User: The target is immunity protein 50 of a polymorphic toxin system, from Sphingobacterium.

Target sequence: MVYLGKDDELLDILVNQAYLSNAVIYRINVCLIDDVLCVEVNFKIQGSKVKEMKIVFQVVKEYGFNYNSMSFFYNIEMFKLLKCDGFYYISFDPYEDDFERSTMDNDIILFEHFEAYST

Starting nanobody: EVQLVESGGGVVQPGGSLRLSCAASGFTVSSYSMSWVRQAPGKGPEWVSSIWSTNGVILYADSVKGRFTISRDNSKNTLYLQMNSLRPEDTALYYCARDKYPLWENDFDYSSQGTLVTVSS

In silico complex, binder last:
């Protein structure tokens, strides 16, 4: 398992290249690690040097995932990843491709730190 | 103005070793993510290894892990690929490339012409 980056460094890697826009989520784990709420998400990414990636979202302030059998939750067509006043925000199903959080965004995590690994 | 010039190819027997070099001019190697790519006759390009500019992350294709080692010498502005335990299936034209995006395979803005590595059975 190879460490790929964290926080602002990872944000730059993911956003500037729209890296997650062709990813498939195959695992989501909500857990406590040393009494800190974390969300771990595993991705498969075609055409990537890193075929499988895990991102650990740490000091999670908010998360919300919605699924029904009439939708394709596990495929990411577009994502939104923002930095806001000492924390980060991600949506795997954003309402619009813009630079602001929307109450219409789905599959969201609000967190203070994140790091990625090749798996 | 940007140039990548590789050297070090040749013919080796299975189990042998070679070291490839890629001298860069027109840019600083340490400021970019750099890759080695190979292309066997009649096949498409296959990404081999990368080293990232910022945090020095090193990645290998599964087919070469444990046998190949990427490195760079910033004082010489040169990228290297140490290839050990070579196999016939490693036979290919090897070239270095400057990555346009560090995480995508075979997405580069400049590449060298290539040096042939032949592993004879």
């Amino acid at each position: 398992m190879v460490y790929l980056g964290k926080d602002d460094e990872l944000l730059d890697i993911l956003v500037n290249q729209a890296y997650l826009s062709n990813a498939v989520i195959y695992r989501i784990n909500v857990c406590l690690i040393d009494d800190v709420l974390c969300v771990e998400v595993n991705f498969k990414i075609q055409g990537s040097k890193v075929k499988e990636m895990k991102i650990v979202f740490q000091v999670v302030k908010e998360y919300g995932f919605n699924y029904n059998s009439m939708s394709f939750f596990y495929n990411i067509e577009m994502f939104k990843l923002l930095k806001c006043d000492g924390f980060y925000y991600i949506s795997f199903d954003p309402y619009e491709d813009d630079f602001e959080r929307s109450t219409m965004d789905n599959d969201i995590i609000l967190f203070e730190h994140f790091e990625a690994y090749s798996t | 103005e940007v140039q990548l010039v590789e050297s070090g190819g040749g013919v080796v027997q299975p189990g042998g070793s070679l070291r490839l070099s890629c001298a860069a001019s027109g840019f600083t190697v340490s400021s970019y993510s750099m890759s080695w790519v190979r292309q066997a006759p009649g096949k498409g390009p296959e990404w081999v290894s990368s080293i990232w500019s910022t945090n020095g992350v090193i990645l290998y294709a599964d087919s070469v892990k444990g046998r190949f080692t990427i490195s760079r010498d910033n004082s010489k502005n040169t990228l290297y690929l140490q290839m050990n335990s070579l196999r016939p299936e490693d036979t290919a034209l090897y070239y270095c490339a400057r990555d346009k995006y560090p995480l995508w395979e075979n997405d580069f803005d400049y590449s060298s012409q290539g040096t042939l590595v032949t592993v004879s059975s």

Every structure and effect on binding discussed here is predicted by computation rather than measured. What does the first step, D99S/E105L, do?

Model: The binder's Asp99 forms a salt bridge with target Lys49, while its Glu105 lies along the target's Gly47–Lys49 loop, bonding backbone to backbone with Gly47 (residues are numbered sequentially along each chain). The edits are predicted to destabilize the complex severely, leaving no reliable pose. Losing the charge that pairs with Lys49 is a plausible cause. The starting design remains the template, the best design so far and the base for further edits.

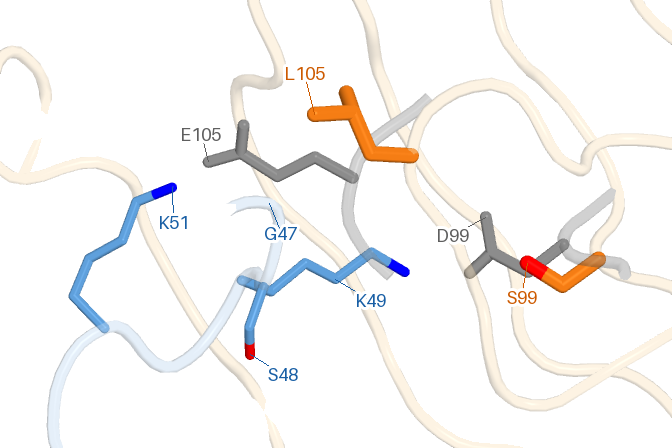
D99S/E105L overlaid on the template's pose near target Gly47, Ser48, Lys49 and Lys51, with old side chains gray, new ones orange and target residues blue. Each close-up shows one of several predicted models, with close polar atoms joined by dashes; some don't hold up in repeat predictions, and the text doesn't count them.

User: What about S50Y/T54V/Y101F?

Model: Binder Ser50 hydrogen-bonds to target Lys49, Thr54 grazes target Glu9, and Tyr101 rests on target Gln17. This variant underperforms badly in silico and cannot be placed with confidence. Tyrosine may crowd the lysine where serine fits, though any of the edits could contribute.

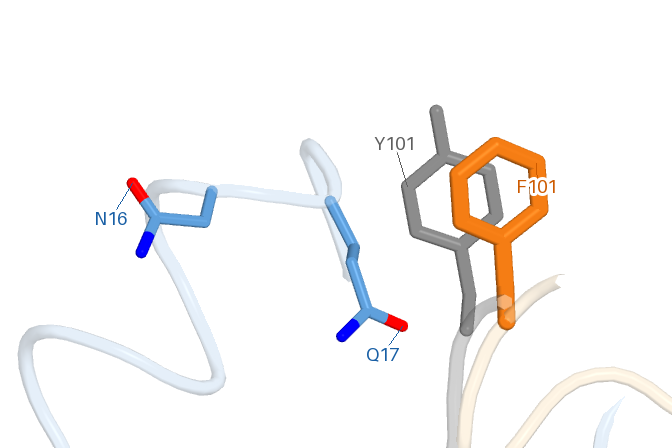
Y101F beside target Asn16 and Gln17.

User: And D99E/W104P?

Model: Binder Asp99 pairs with target Lys49, and Trp104 covers target Tyr19, Ile45, Gly47 and Ser48. Strong destabilization is predicted, with no dependable structure. Glutamate keeps the charge but changes its reach, while proline removes a broad ring and a backbone hydrogen-bond donor, so either could upset the binding loop.

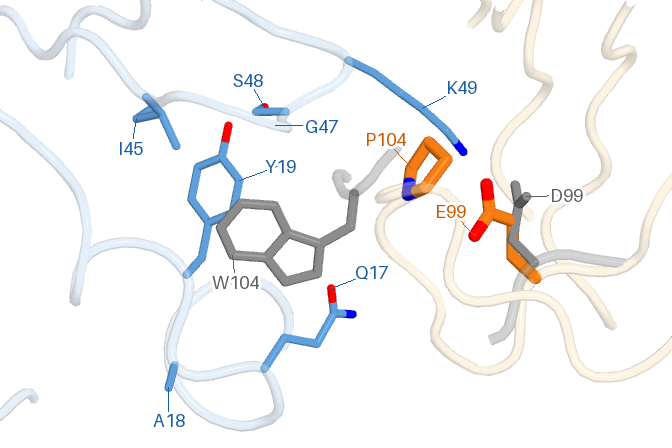
D99E/W104P overlaid on the template's pose near target Tyr19, Ile45 and Lys49.

User: How does S50N/Y101H fare?

Model: Binder Ser50 bonds to and touches target Lys49, and Tyr101 leans on target Gln17. The pair outperforms the template in silico and is carried forward. Asn50 still touches the lysine but makes no hydrogen bond. His101 bonds to the target backbone at Ile13 and Asn16 and nestles against both, plus Gln17 and Tyr19. Its compact polar ring probably suits this exposed backbone, apparently outweighing some lost bonds to Lys49, but Asn50 may also help.

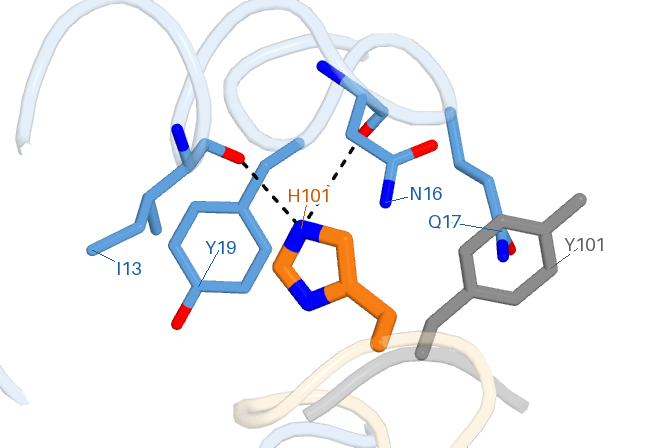
Y101H among target Ile13, Asn16, Gln17 and Tyr19.

User: What happens with W52F/T54I?

Model: Binder Trp52 sits on target Leu4 and Ile13, while Thr54 hardly reaches target Glu9. This step is predicted to stabilize the complex and becomes the template. Phe52 keeps the Ile13 contact, and Ile54 lies against Glu9, Asp12 and Ile13 on the target's helix. Binder Val57 also gains contact with target Tyr3. Isoleucine offers the helix more nonpolar surface, and the smaller ring at 52 may make room for it.

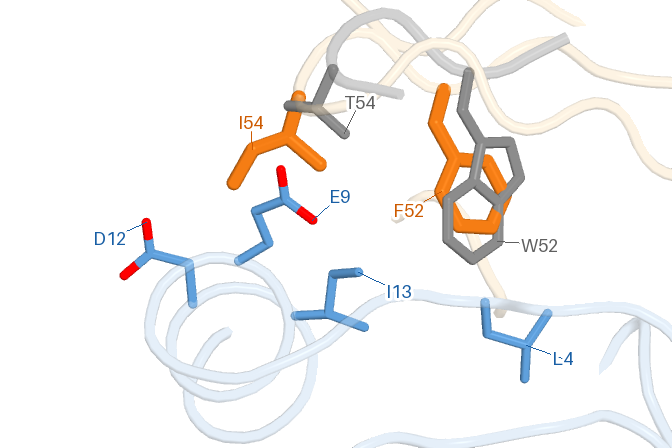
W52F/T54I with target Leu4, Glu9, Asp12 and Ile13.

User: Next is I58T/H101N/W104R.

Model: Binder Ile58 skims target Val2, His101 holds the target backbone at Ile13 and Asn16, and Trp104 spreads over target Gln17, Tyr19, Ile45, Gly47 and Ser48. In silico the variant underperforms, so it is dropped. Asn101 keeps both hydrogen bonds but loses the ring's packing. Arg104 bonds to the target backbone at Gln17 and Ala18, yet packs only against Tyr19. Polar bonds seem a poor substitute for the surface the two rings cover.

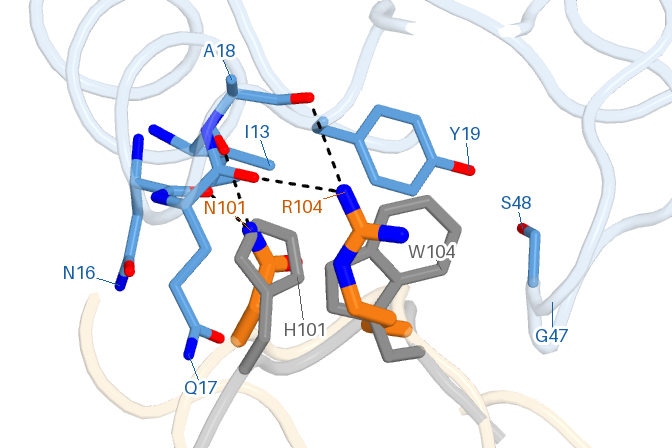
H101N/W104R near target Ile13, Asn16, Gln17, Ala18 and Tyr19.

User: What does S53G/I58T/K100T do?

Model: Binder Ser53 has no lasting target contact, Ile58 brushes target Val2, and Lys100 bonds through its backbone to target Gln17. The predicted complex is more stable, and all three edits enter the template. Their own contacts are unchanged, though binder Trp104 gains a hydrogen bond to Gln17. The contacts explain little here; the loops may simply settle more easily.

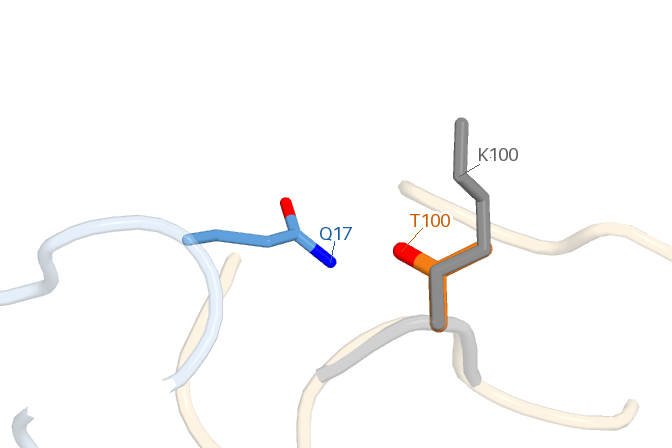
K100T beside target Gln17.

User: And I54H/T58V/L103F?

Model: Binder Ile54 lies on the target helix, Thr58 grazes target Val2, and Leu103 fits among target Ile13, Tyr19 and Val50. The result falls far below the template in silico. His54 bonds to the backbone of target Leu4 but leaves Asp12, and Phe103 trades Val50 for target Leu4 and Met53. Meanwhile binder Phe52 loses Ile13, and binder Asn55 loses target Glu9. The new rings may make their contacts by displacing useful neighbors.

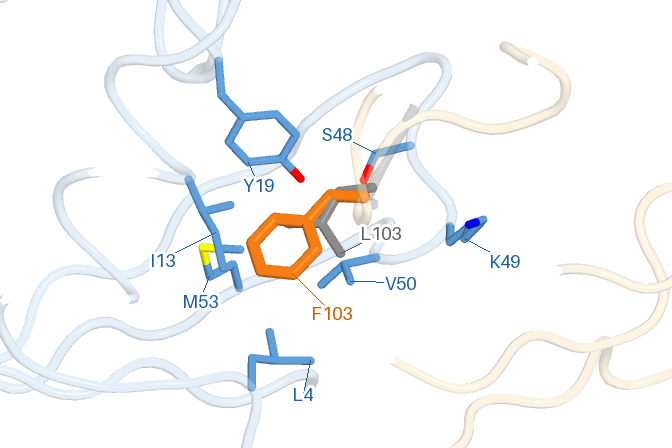
L103F among target Leu4, Ile13, Tyr19, Val50 and Met53.

User: How about L59R/T100Q/W104Q?

Model: Binder Leu59 touches target Val2, while Thr100 and Trp104 both bond to target Gln17, the tryptophan also covering target Tyr19 and Ile45. These edits are predicted to destabilize the complex greatly, and no trustworthy pose emerges. Replacing two large hydrophobic side chains with flexible polar ones probably sacrifices too much packing.

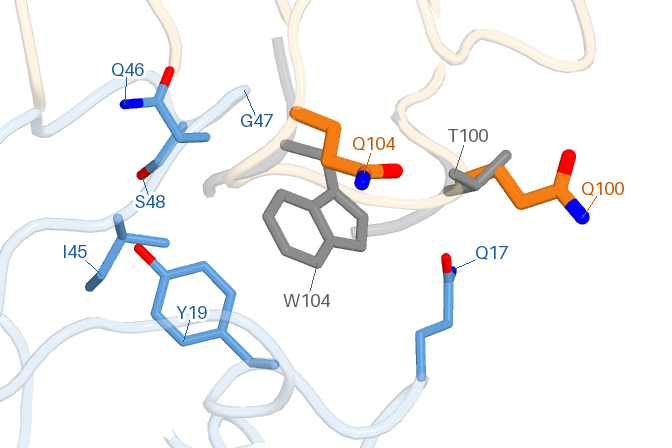
T100Q/W104Q overlaid on the template's pose near target Gln17, Tyr19 and Ile45.

User: What comes of N50S/F52L?

Model: Binder Asn50 rests against target Lys49, and Phe52 against target Leu4 and Ile13. The variant underperforms by a wide margin in silico. Ser50 and Leu52 scarcely reach those partners, and binder Asn55 lets go of target Glu9. Both replacements are smaller, so they likely leave the interface underfilled.

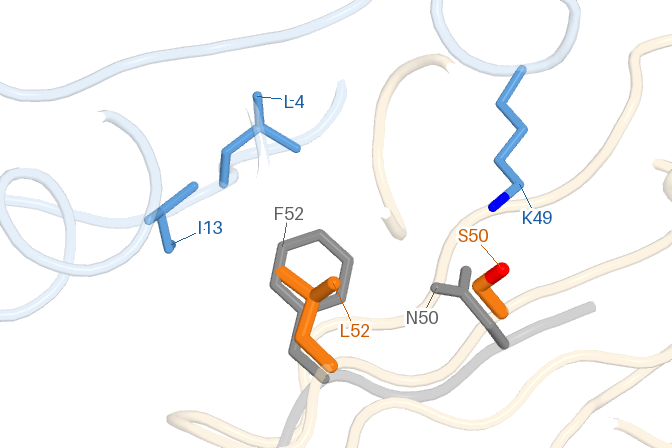
N50S/F52L with target Leu4, Ile13 and Lys49.

User: And V57Y/H101V?

Model: Binder Val57 lies on the target strand at Tyr3 and Leu4, and His101 bonds to the target backbone at Ile13 and Asn16. A large loss of stability is predicted, with the binder's placement uncertain. Valine's side chain cannot make histidine's hydrogen bonds, and tyrosine may be too bulky against the strand.

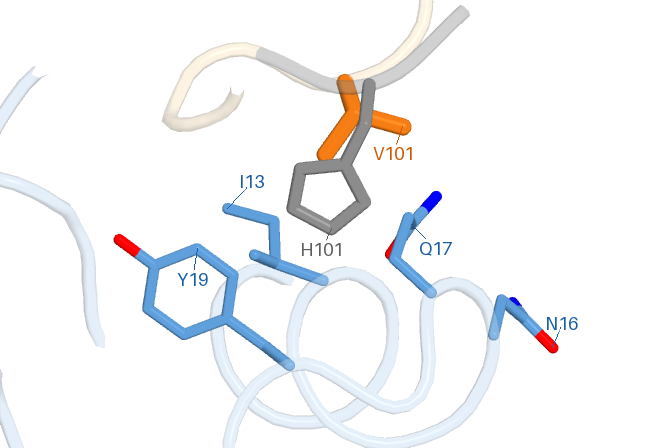
H101V near target Ile13, Asn16, Gln17 and Tyr19.

User: What does N55R/T58I change?

Model: Binder Asn55 hydrogen-bonds to the target's Glu9 and to the backbone of its Leu4, while Thr58 only brushes target Val2. This step underperforms in silico. Arg55 bonds to and lies against target Tyr3 instead, bringing its positive charge near target Lys6, and binder Phe52 loses its packing. Ile58 stays marginal, so the lost bonds and charge repulsion are the likelier causes.

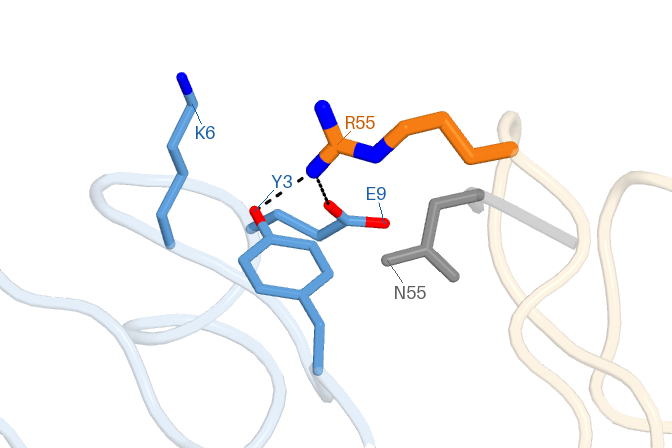
N55R near target Tyr3, Lys6 and Glu9, with the old binder overlaid on the new pose.

User: How does N50S/F52W/H101Y do?

Model: Binder Asn50 touches target Lys49, Phe52 covers target Leu4 and Ile13, and His101 bonds to target Ile13 and Asn16. Restoring these three starting residues is predicted to destabilize the complex sharply. Ser50 regains its bond to Lys49 and Trp52 keeps both contacts, but Tyr101 lacks the bond to Asn16, and binder Ile54 comes off the target helix. This suggests that tryptophan at 52 and isoleucine at 54 compete for space.

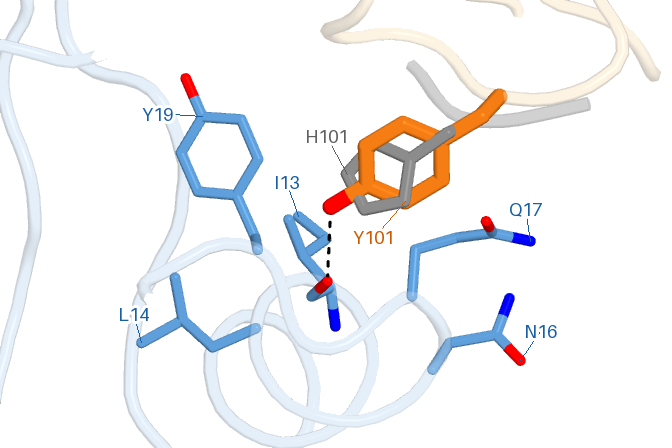
H101Y among target Ile13, Leu14, Asn16, Gln17 and Tyr19.

User: What does D99I/E105N do?

Model: Binder Asp99 pairs with target Lys49, and Glu105 lies along target Gly47 and Ser48. Severe destabilization is predicted, without a credible pose. Isoleucine presumably leaves the lysine's charge unanswered, though the edit at 105 may also contribute.

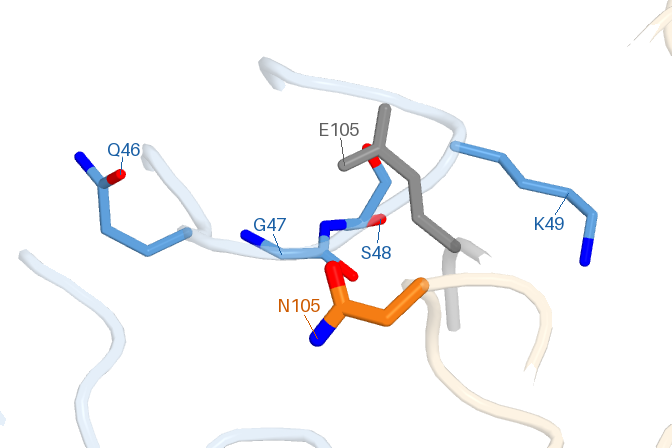
E105N overlaid on the template's pose near target Gln46, Gly47, Ser48 and Lys49.

User: And T58R/H101Y?

Model: Binder Thr58 skims target Val2, and His101 bonds to the target backbone at Ile13 and Asn16. The pair underperforms the template in silico. Arg58 remains peripheral. Tyr101 touches the same residues as histidine but bonds only to target Ile13, and binder Thr100 loses its bond to target Gln17. Histidine's two ring nitrogens probably serve this site better than one hydroxyl.

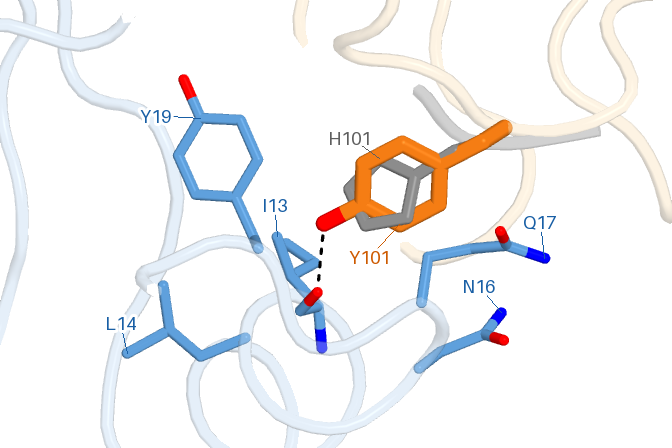
H101Y beside target Ile13, Asn16, Gln17 and Tyr19.

User: What about T58R/D99R?

Model: Binder Thr58 grazes target Val2, and Asp99 makes the salt bridge to target Lys49. The variant underperforms heavily in silico and has no reliable placement. Arginine at 99 would face the lysine with a like charge, probably turning attraction into repulsion.

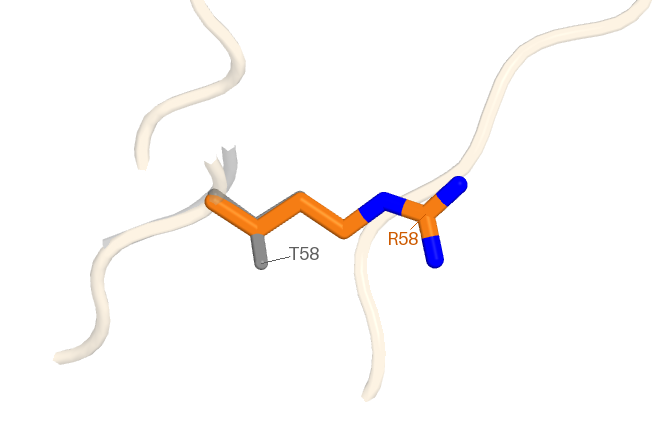
T58R overlaid on the template's pose, with no target residue near enough to draw.

User: And N50Y/L59F?

Model: Binder Asn50 touches target Lys49, and Leu59 touches target Val2. The complex is predicted to be far less stable, with no settled pose. As with the earlier tyrosine at 50, crowding around the lysine is plausible.

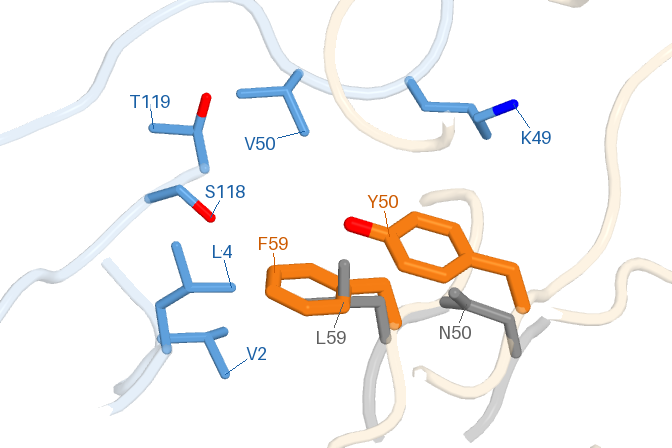
N50Y/L59F near target Val2, Leu4, Lys49 and Val50.

User: Which design is best overall?

Model: The template from step seven, carrying S50N/W52F/S53G/T54I/I58T/K100T/Y101H. It far outperforms the start in silico, and its interface is confidently predicted.

Final nanobody: EVQLVESGGGVVQPGGSLRLSCAASGFTVSSYSMSWVRQAPGKGPEWVSNIFGINGVTLYADSVKGRFTISRDNSKNTLYLQMNSLRPEDTALYYCARDTHPLWENDFDYSSQGTLVTVSS

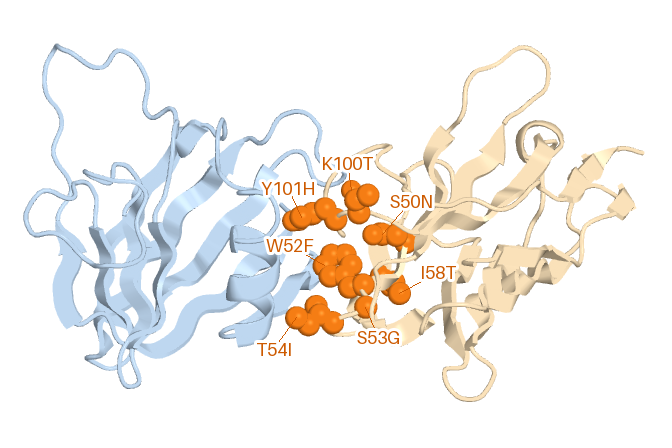
The final complex, with the target pale blue, the binder pale orange and side chains that differ from the start as orange spheres.

User: What does this target want from a binder?

Model: Every step combines edits, so individual roles are inferred. Around target Lys49, the predictions favor binder Asp99 for the salt bridge and a modest side chain such as Asn50. They favor binder His101 against the target backbone at Ile13 and Asn16, and hydrophobic Leu103 and Trp104 over target Tyr19, with the binder's backbone at 103–105 bonding to the target's Gly47–Lys49 loop.

Along the target's strand and helix, they favor nonpolar packing from binder Phe52, Ile54 and Val57, with Asn55 bonding to target Leu4 and Glu9. Binder position 58 makes little contact.

They disfavor variants that replace binder Asp99, remove the rings at 101 or 104, put tyrosine at 50 or arginine at 55, or gain contacts by pushing well-placed neighbors aside.